# Nanobody Substitutions at a Helical Face of Heat Shock Protein 70

The surface this nanobody covers on heat shock protein 70 from Asteraceae is mostly helical, with aromatic side chains set among charged ones. All structures and outcomes here are computed, and none has been checked by experiment.

Target: MFTVFGIPPAPRKVPQIKNCFEIDDNGILTVTSEIVSTGVTEKLTITNQNGRLSKDEIEKMVKDADKYKHEDEEYKKKASAFNALEDCLHTMKNKMKNTRNRKKLMKMEHAVADTTKWLEHNQAASADELVRMKEYLESICV

Starting nanobody: QVQLQESGGGLVQPGGSLRLSCAASGTTLSDRLLGWYRQAPGKERELVASIFSNGFPLYAESVEGRFTISRDNVKNTLYLQMNSLKPEDTAMYYCRDLDRDSWGQGTQVTVSS

In silico complex, binder last:
Amino acid sequence: MFTVFGIPPAPRKVPQIKNCFEIDDNGILTVTSEIVSTGVTEKLTITNQNGRLSKDEIEKMVKDADKYKHEDEEYKKKASAFNALEDCLHTMKNKMKNTRNRKKLMKMEHAVADTTKWLEHNQAASADELVRMKEYLESICV
Amino acid sequence: QVQLQESGGGLVQPGGSLRLSCAASGTTLSDRLLGWYRQAPGKERELVASIFSNGFPLYAESVEGRFTISRDNVKNTLYLQMNSLKPEDTAMYYCRDLDRDSWGQGTQVTVSS
């Protein structure tokens, strides 16, 4: 028996859903879906027409599940990095309200403006790029 | 009016280097948010390097450590130094002033054995 993981895409306003794929020695595929925030689960059992999955069918299912898992992990990393960057921008904008040093204030204003414009024009930015941008903004806030 | 003109593209072997130039007229490039984009055949145009108004550079993960963006305010020119080129770097390269949303016409980079 081996276990395969996949998380199908979901709308952003819907809770995260985790899928677990298990295949027993008889070739019966069981899919368990879990709402990550609540732990509520649903179970679905899948067989082919003859009740047993071939080795090729199993290998394909493993490849497909691994692809979906990788895509979902990249999406989560990007979403987390984007939220952290947005929080950093919010914090910087608040700090600007109480920044009396004219030179530092202008530096913060330019950084906020550049970051905002960059985000508008780089919606395909990777999680690493977003983290680098956040680190830059933090260096300005010090 | 801002006009941007790229140059420096060409054919190069894997592992080679090229330096792209983007000359501006009609304004200065100093204190501008600028970027280099590329578009490979059949793919969407992507941002590969940016330079912020204060000079801070940012790179796409695929080119980090190999490409260097810089600006020469005296020559009013944006540069992209491309080292350790790979076949996947083959694309049309464009410079862009993101503040004015103006583009150059592009220069071809081809990395092939």

Numbering runs sequentially along each chain, without an antibody scheme. Every residue cited above 100 is the target's, and the rest are the binder's. Each design is compared with the parent, the best design so far.

## Design 1

Problem: Binder Arg100, in CDR3, has no steady target contact. What does Arg100 to Thr do?

Solution: Predicted affinity is essentially unchanged, and the parent stays. Thr100 also finds no partner, which probably explains the tolerance.

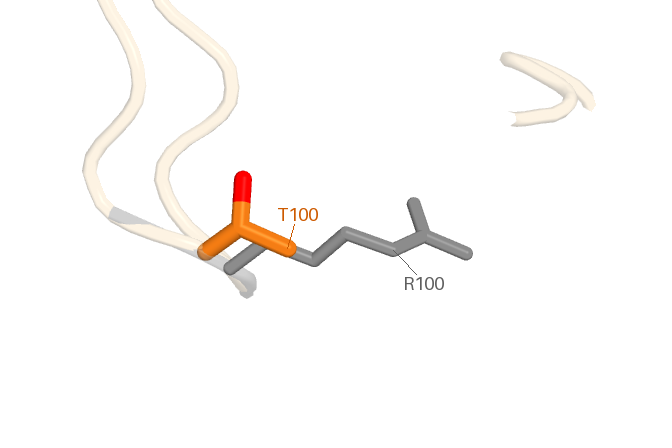
Arg100 to Thr, old side chain gray and new orange, with no target residue (otherwise blue) near enough to draw. The close-ups each come from a single predicted structure, whose polar contacts are dashed; a bond that most other predictions lack is treated as absent in the text.

## Design 2

Problem: In CDR2, Phe52 contacts target Asp114, Thr115, Trp118, Met133 and Tyr136, and Phe56 contacts Tyr136. CDR3's Leu98 touches His121. What follows from Phe52 to Tyr, Phe56 to Arg and Leu98 to Phe?

Solution: Computed binding goes down sharply. Tyr52 loses Thr115 and Trp118, while the other two keep their partners. Added polarity may suit this hydrophobic patch poorly, but no substitution is isolated.

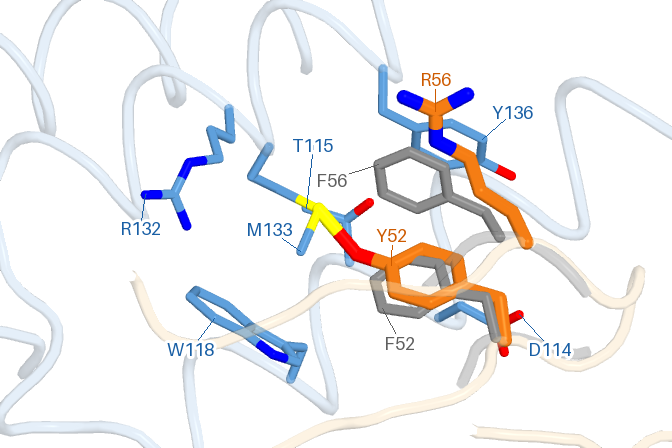
Phe52 to Tyr and Phe56 to Arg near target Trp118, Met133 and Tyr136.

## Design 3

Problem: CDR2's Ser53 hydrogen-bonds twice to target Asp114, Phe56 touches Tyr136, and CDR3's Arg96 hydrogen-bonds to His121. How do Ser53 to Asn, Phe56 to Leu and Arg96 to Leu fare?

Solution: The set is predicted to destabilize the complex greatly. Leu56 still meets Tyr136, but the backbone bond to Asp114 and the bond to His121 disappear. Any of the three could be responsible.

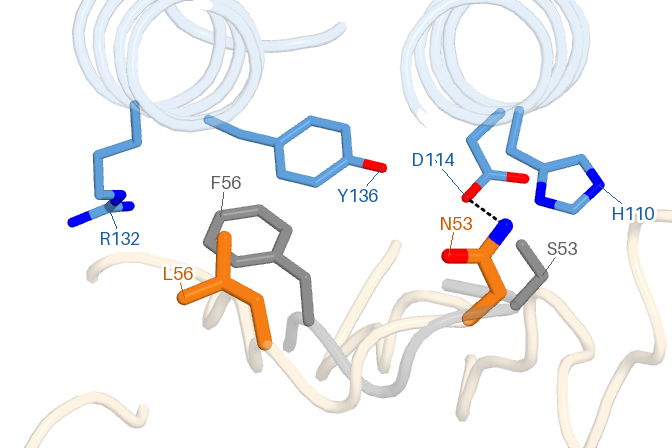
Ser53 to Asn and Phe56 to Leu near target Asp114 and Tyr136.

## Design 4

Problem: Ser50, in CDR2, hydrogen-bonds to target Trp118. What does Ser50 to Phe do?

Solution: Predicted affinity decreases steeply. Phe50 lies against Trp118 without the bond, while binder Leu33 loses Trp118 and Leu47 loses Asn122. The ring probably crowds its neighbors.

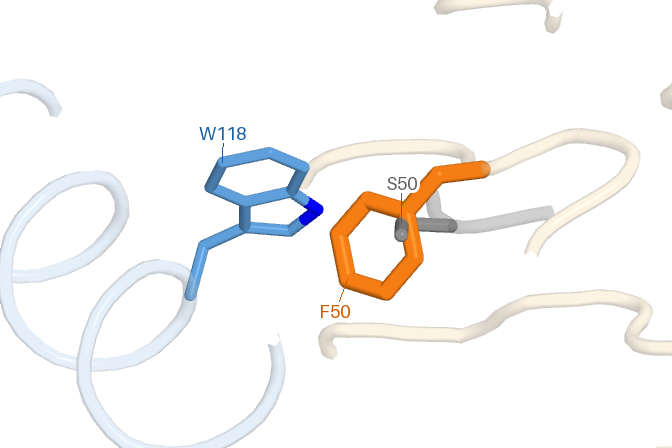
Ser50 to Phe beside target Trp118.

## Design 5

Problem: CDR2's Pro57 and CDR3's Arg100 lack steady contacts, and Leu98 touches target His121. What follows from Pro57 to Thr, Leu98 to Phe and Arg100 to Thr?

Solution: Computed binding goes up, and this becomes the parent. The larger Phe98 reaches Lys117 as well as His121, and binder Phe56 gains Met133. Neither threonine has a steady partner, and the credit cannot be divided from this design.

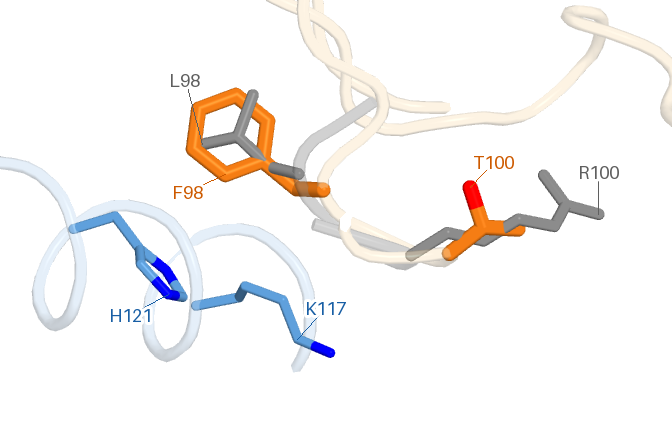
Leu98 to Phe and Arg100 to Thr, with target Lys117 and His121.

## Design 6

Problem: CDR1's Leu33 rests on target Asp114, Lys117 and Trp118. CDR2's Tyr59 grazes Glu129, and Phe98 contacts Lys117 and His121. What about Leu33 to Asp, Tyr59 to Arg and Phe98 to Thr?

Solution: Predicted affinity decreases drastically, and the nanobody cannot be placed reliably. Asp33 might be repelled by Asp114, but there are no dependable contacts to check.

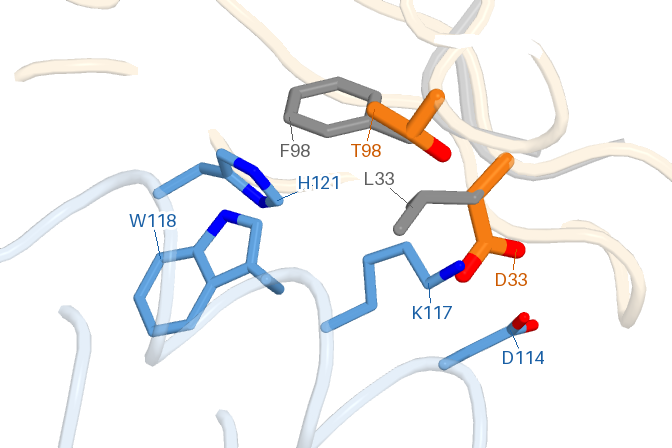
Leu33 to Asp and Phe98 to Thr, overlaid on the parent's pose near target Asp114, Lys117, Trp118 and His121.

## Design 7

Problem: Ser50 still hydrogen-bonds to target Trp118. How does Ser50 to Trp fare?

Solution: It is predicted to destabilize the complex severely. Trp50 touches Trp118, Glu129, Arg132 and Met133, but the pose shifts and binder Leu33, Leu47 and Phe52 each lose a partner. As with phenylalanine, the space seems too small.

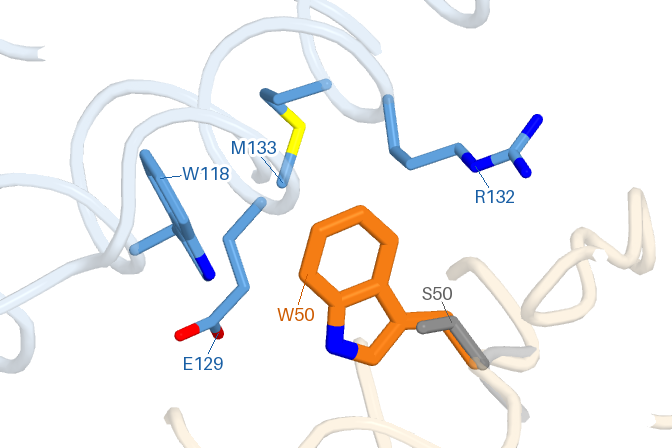
Ser50 to Trp, with the parent overlaid on the new pose, near target Trp118, Glu129, Arg132 and Met133.

## Design 8

Problem: Phe98 contacts target Lys117 and His121. What does the reversal, Phe98 to Leu, do?

Solution: Computed binding holds about level, and the parent keeps Phe98. Leu98 touches only His121, so the Lys117 contact seems dispensable. With Design 1, this hints that Thr57 contributes to the earlier gain, though it is never tested alone.

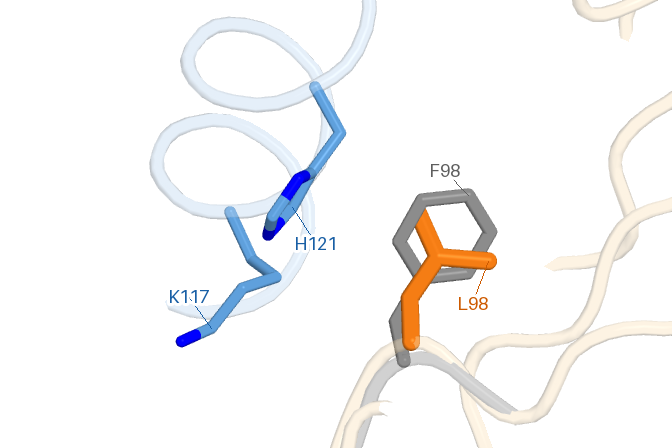
Phe98 to Leu beside target Lys117 and His121.

## Design 9

Problem: Leu33 lies against target Asp114, Lys117 and Trp118. What is the effect of Leu33 to Ile?

Solution: Predicted affinity decreases. Ile33 keeps all three partners, so the contacts do not explain the loss. Branching close to the backbone may fit less well.

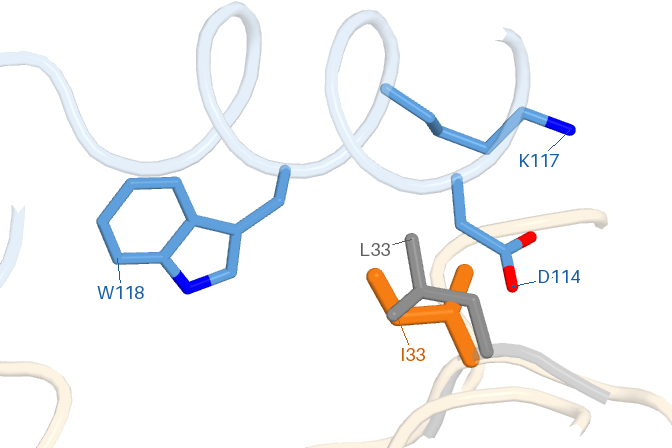
Leu33 to Ile beside target Asp114, Lys117 and Trp118.

## Design 10

Problem: Phe56 contacts target Met133 and Tyr136. What happens with Phe56 to His?

Solution: Computed binding goes down markedly. His56 keeps only Tyr136, and a new salt bridge from binder Asp99 to Lys117 does not compensate. A smaller, polar ring probably covers this hydrophobic patch poorly.

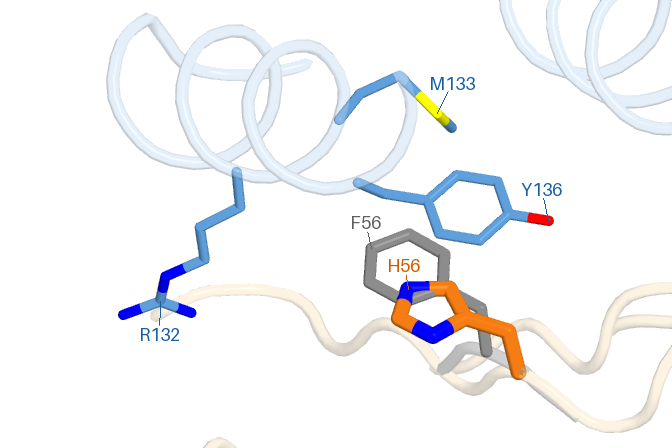
Phe56 to His near target Arg132, Met133 and Tyr136.

## Design 11

Problem: Asn54, in CDR2, touches and hydrogen-bonds to target Tyr136. What does Asn54 to Leu do?

Solution: The substitution is predicted to stabilize the complex, giving a new parent. Leu54 leaves Tyr136 for Lys107 and His110, and binder Phe56 gains Arg132. Covering the lysine's hydrocarbon stem and the histidine ring plausibly outweighs the lost bond.

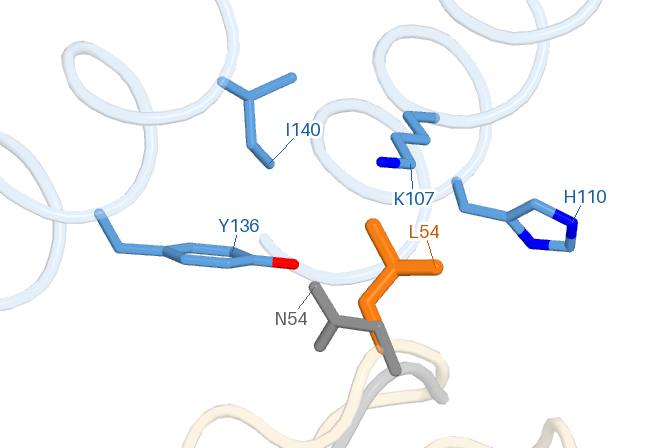
Asn54 to Leu among target Lys107, His110, Tyr136 and Ile140.

## Design 12

Problem: Leu33 still meets target Asp114, Lys117 and Trp118. How does Leu33 to Phe compare?

Solution: Predicted affinity hardly moves, so Leu33 stays. Phe33 keeps the same partners, although binder Ser50 loses its bond to Trp118. There appears to be room for a ring, but no advantage.

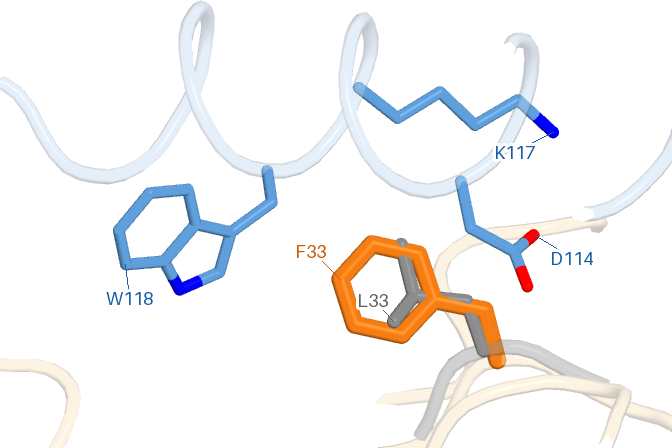
Leu33 to Phe beside target Asp114, Lys117 and Trp118.

## Design 13

Problem: Ser53 hydrogen-bonds to target Asp114 and Arg96 to His121, while CDR2's Leu58 contacts Trp118, Arg132 and Met133. What follows from Ser53 to Asp, Leu58 to Phe and Arg96 to Lys?

Solution: Computed binding goes far down. Asp53 bonds to His110 but brings negative charge close to Asp114. Phe58 adds Glu129, and Lys96 loses the His121 bond. Repulsion and the lost bond are both plausible causes.

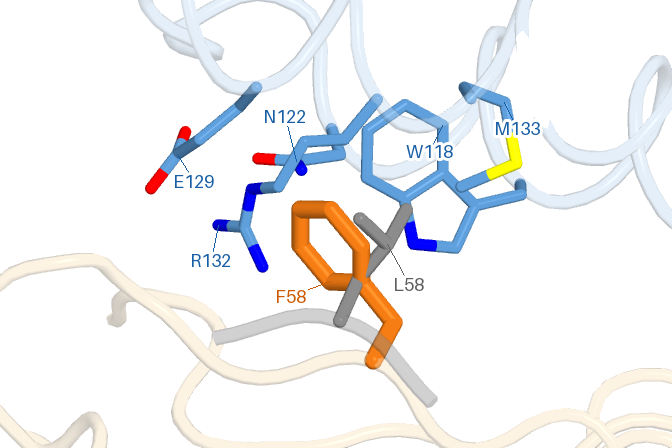
Leu58 to Phe near target Trp118, Glu129, Arg132 and Met133.

## Design 14

Problem: Phe56 now spans target Arg132, Met133 and Tyr136. What does Phe56 to Ile do?

Solution: Predicted affinity decreases sharply. Ile56 reaches only Tyr136. Taken with histidine, this suggests that the position needs both a broad ring and a nonpolar surface.

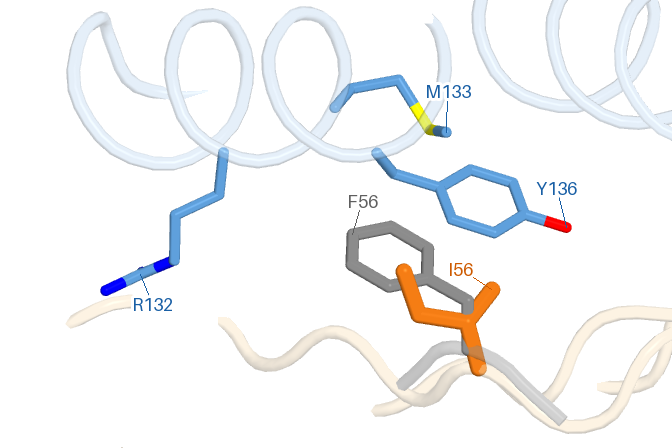
Phe56 to Ile near target Arg132, Met133 and Tyr136.

## Design 15

Problem: Leu33 touches target Asp114, Lys117 and Trp118; Leu54 touches Lys107 and His110; Phe56 touches Arg132, Met133 and Tyr136. What about Leu33 to Pro, Leu54 to Asp and Phe56 to Met?

Solution: Together they are predicted to destabilize the complex strongly. Pro33 keeps only Asp114, Asp54 turns to hydrogen-bond with Tyr136, and Met56 loses Arg132. Reduced nonpolar coverage may be the cause, with no one position singled out.

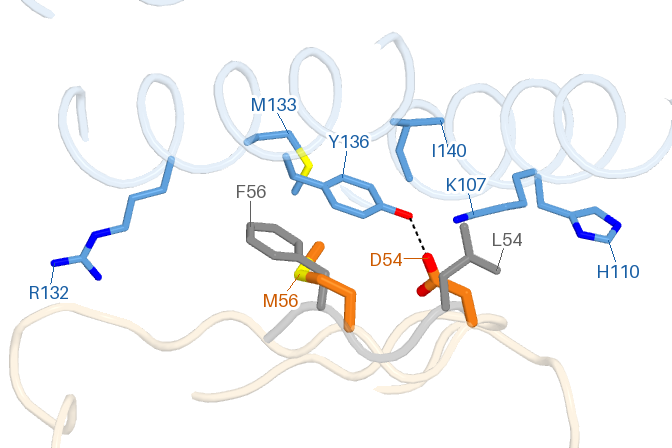
Leu54 to Asp and Phe56 to Met near target Lys107, His110, Met133 and Tyr136.

## Design 16

Problem: Phe52 contacts target Asp114, Trp118, Met133 and Tyr136. Leu54 contacts Lys107 and His110, and CDR3's Asp99 sits near the like-charged Asp114. How do Phe52 to Gly, Leu54 to Ile and Asp99 to Asn fare?

Solution: Computed binding goes down steeply. Ile54 keeps both partners and Asn99 removes the like charge, but Gly52 only brushes Asp114. The resulting cavity is a likely, though unisolated, cause.

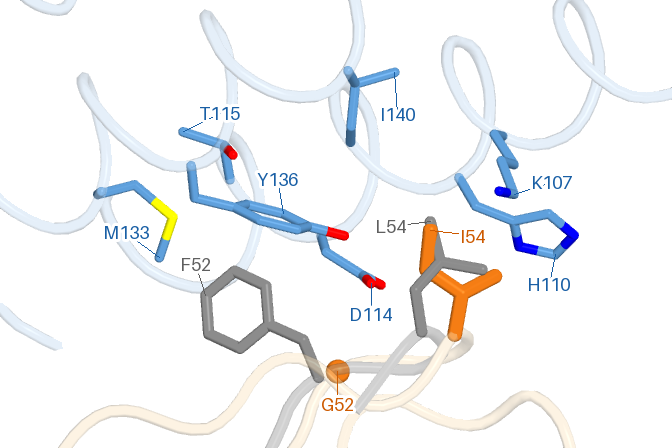
Leu54 to Ile and Phe52 to Gly near target Lys107, His110, Asp114 and Tyr136.

## Design 17

Problem: Leu33, Phe52 and Leu58 surround target Trp118, and they also reach Lys117, Tyr136 and Arg132, respectively. What follows from Leu33 to Pro, Phe52 to Leu and Leu58 to Ile?

Solution: Predicted affinity stays about the same, and the parent stands. Pro33 and Leu52 lose Trp118, while Ile58 keeps it and trades Arg132 for Glu129. Binder Phe98 now touches Trp118, perhaps compensating. Pro33 is thus unlikely to explain Design 15 alone.

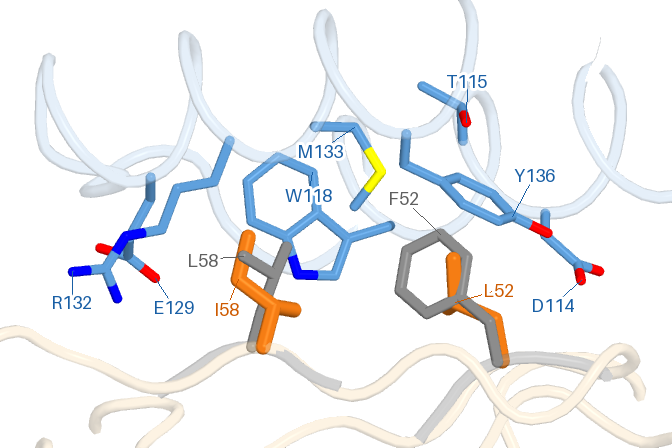
Phe52 to Leu and Leu58 to Ile around target Trp118, Glu129 and Met133.

## Design 18

Problem: Phe52 contacts target Asp114, Trp118, Met133 and Tyr136. What does Phe52 to Leu do alone?

Solution: Computed binding is little changed, so Phe52 stays. Leu52 keeps every partner except Trp118, suggesting that nonpolar bulk matters more here than aromaticity.

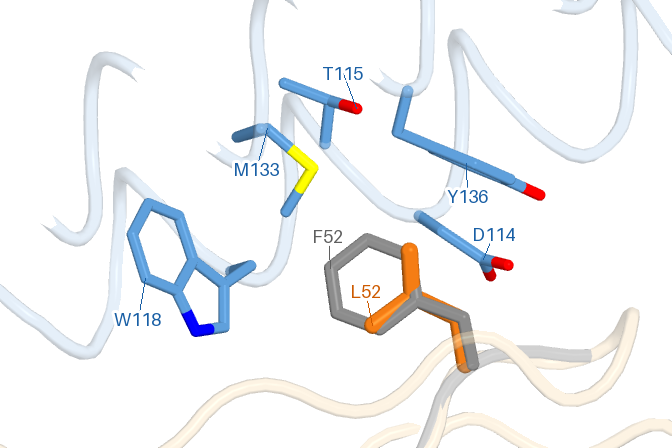
Phe52 to Leu near target Asp114, Trp118, Met133 and Tyr136.

## What the target wants

Design 11 is the best overall, carrying Asn54 to Leu, Pro57 to Thr, Leu98 to Phe and Arg100 to Thr. Its predicted affinity is far above the start's, and its interface is modelled with confidence.

Final nanobody: QVQLQESGGGLVQPGGSLRLSCAASGTTLSDRLLGWYRQAPGKERELVASIFSLGFTLYAESVEGRFTISRDNVKNTLYLQMNSLKPEDTAMYYCRDFDTDSWGQGTQVTVSS

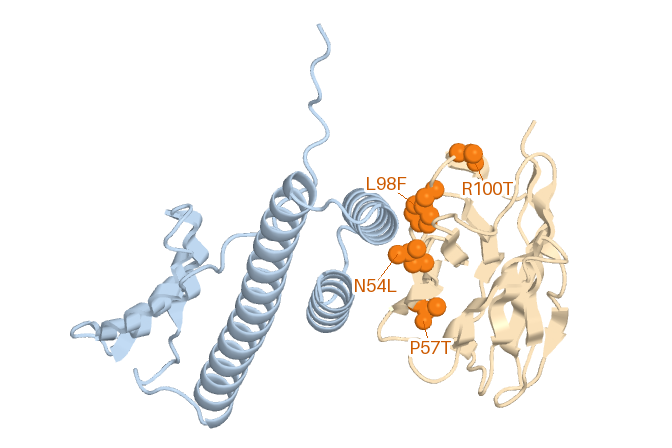
The final complex, target pale blue and binder pale orange, with substituted side chains as orange spheres.

The predictions favor a largely nonpolar CDR2 over target Trp118, Met133 and Tyr136. That means phenylalanine at binder position 56, phenylalanine or leucine at 52, leucine at 58, and a small serine at 50. Leucine at 54 extends the interface to Lys107 and His110. Leucine or phenylalanine serves at 33, against Trp118, and at 98, against His121.

Around this core, the best design keeps hydrogen bonds from Ser53 to Asp114 and Arg96 to His121, plus a salt bridge from framework Glu64 to Arg132. None of these is tested alone.

The predictions disfavor large rings at 50, isoleucine at 33, and histidine or isoleucine at 56. On weaker evidence from combined substitutions, they also argue against glycine at 52 and added negative charge beside target Asp114.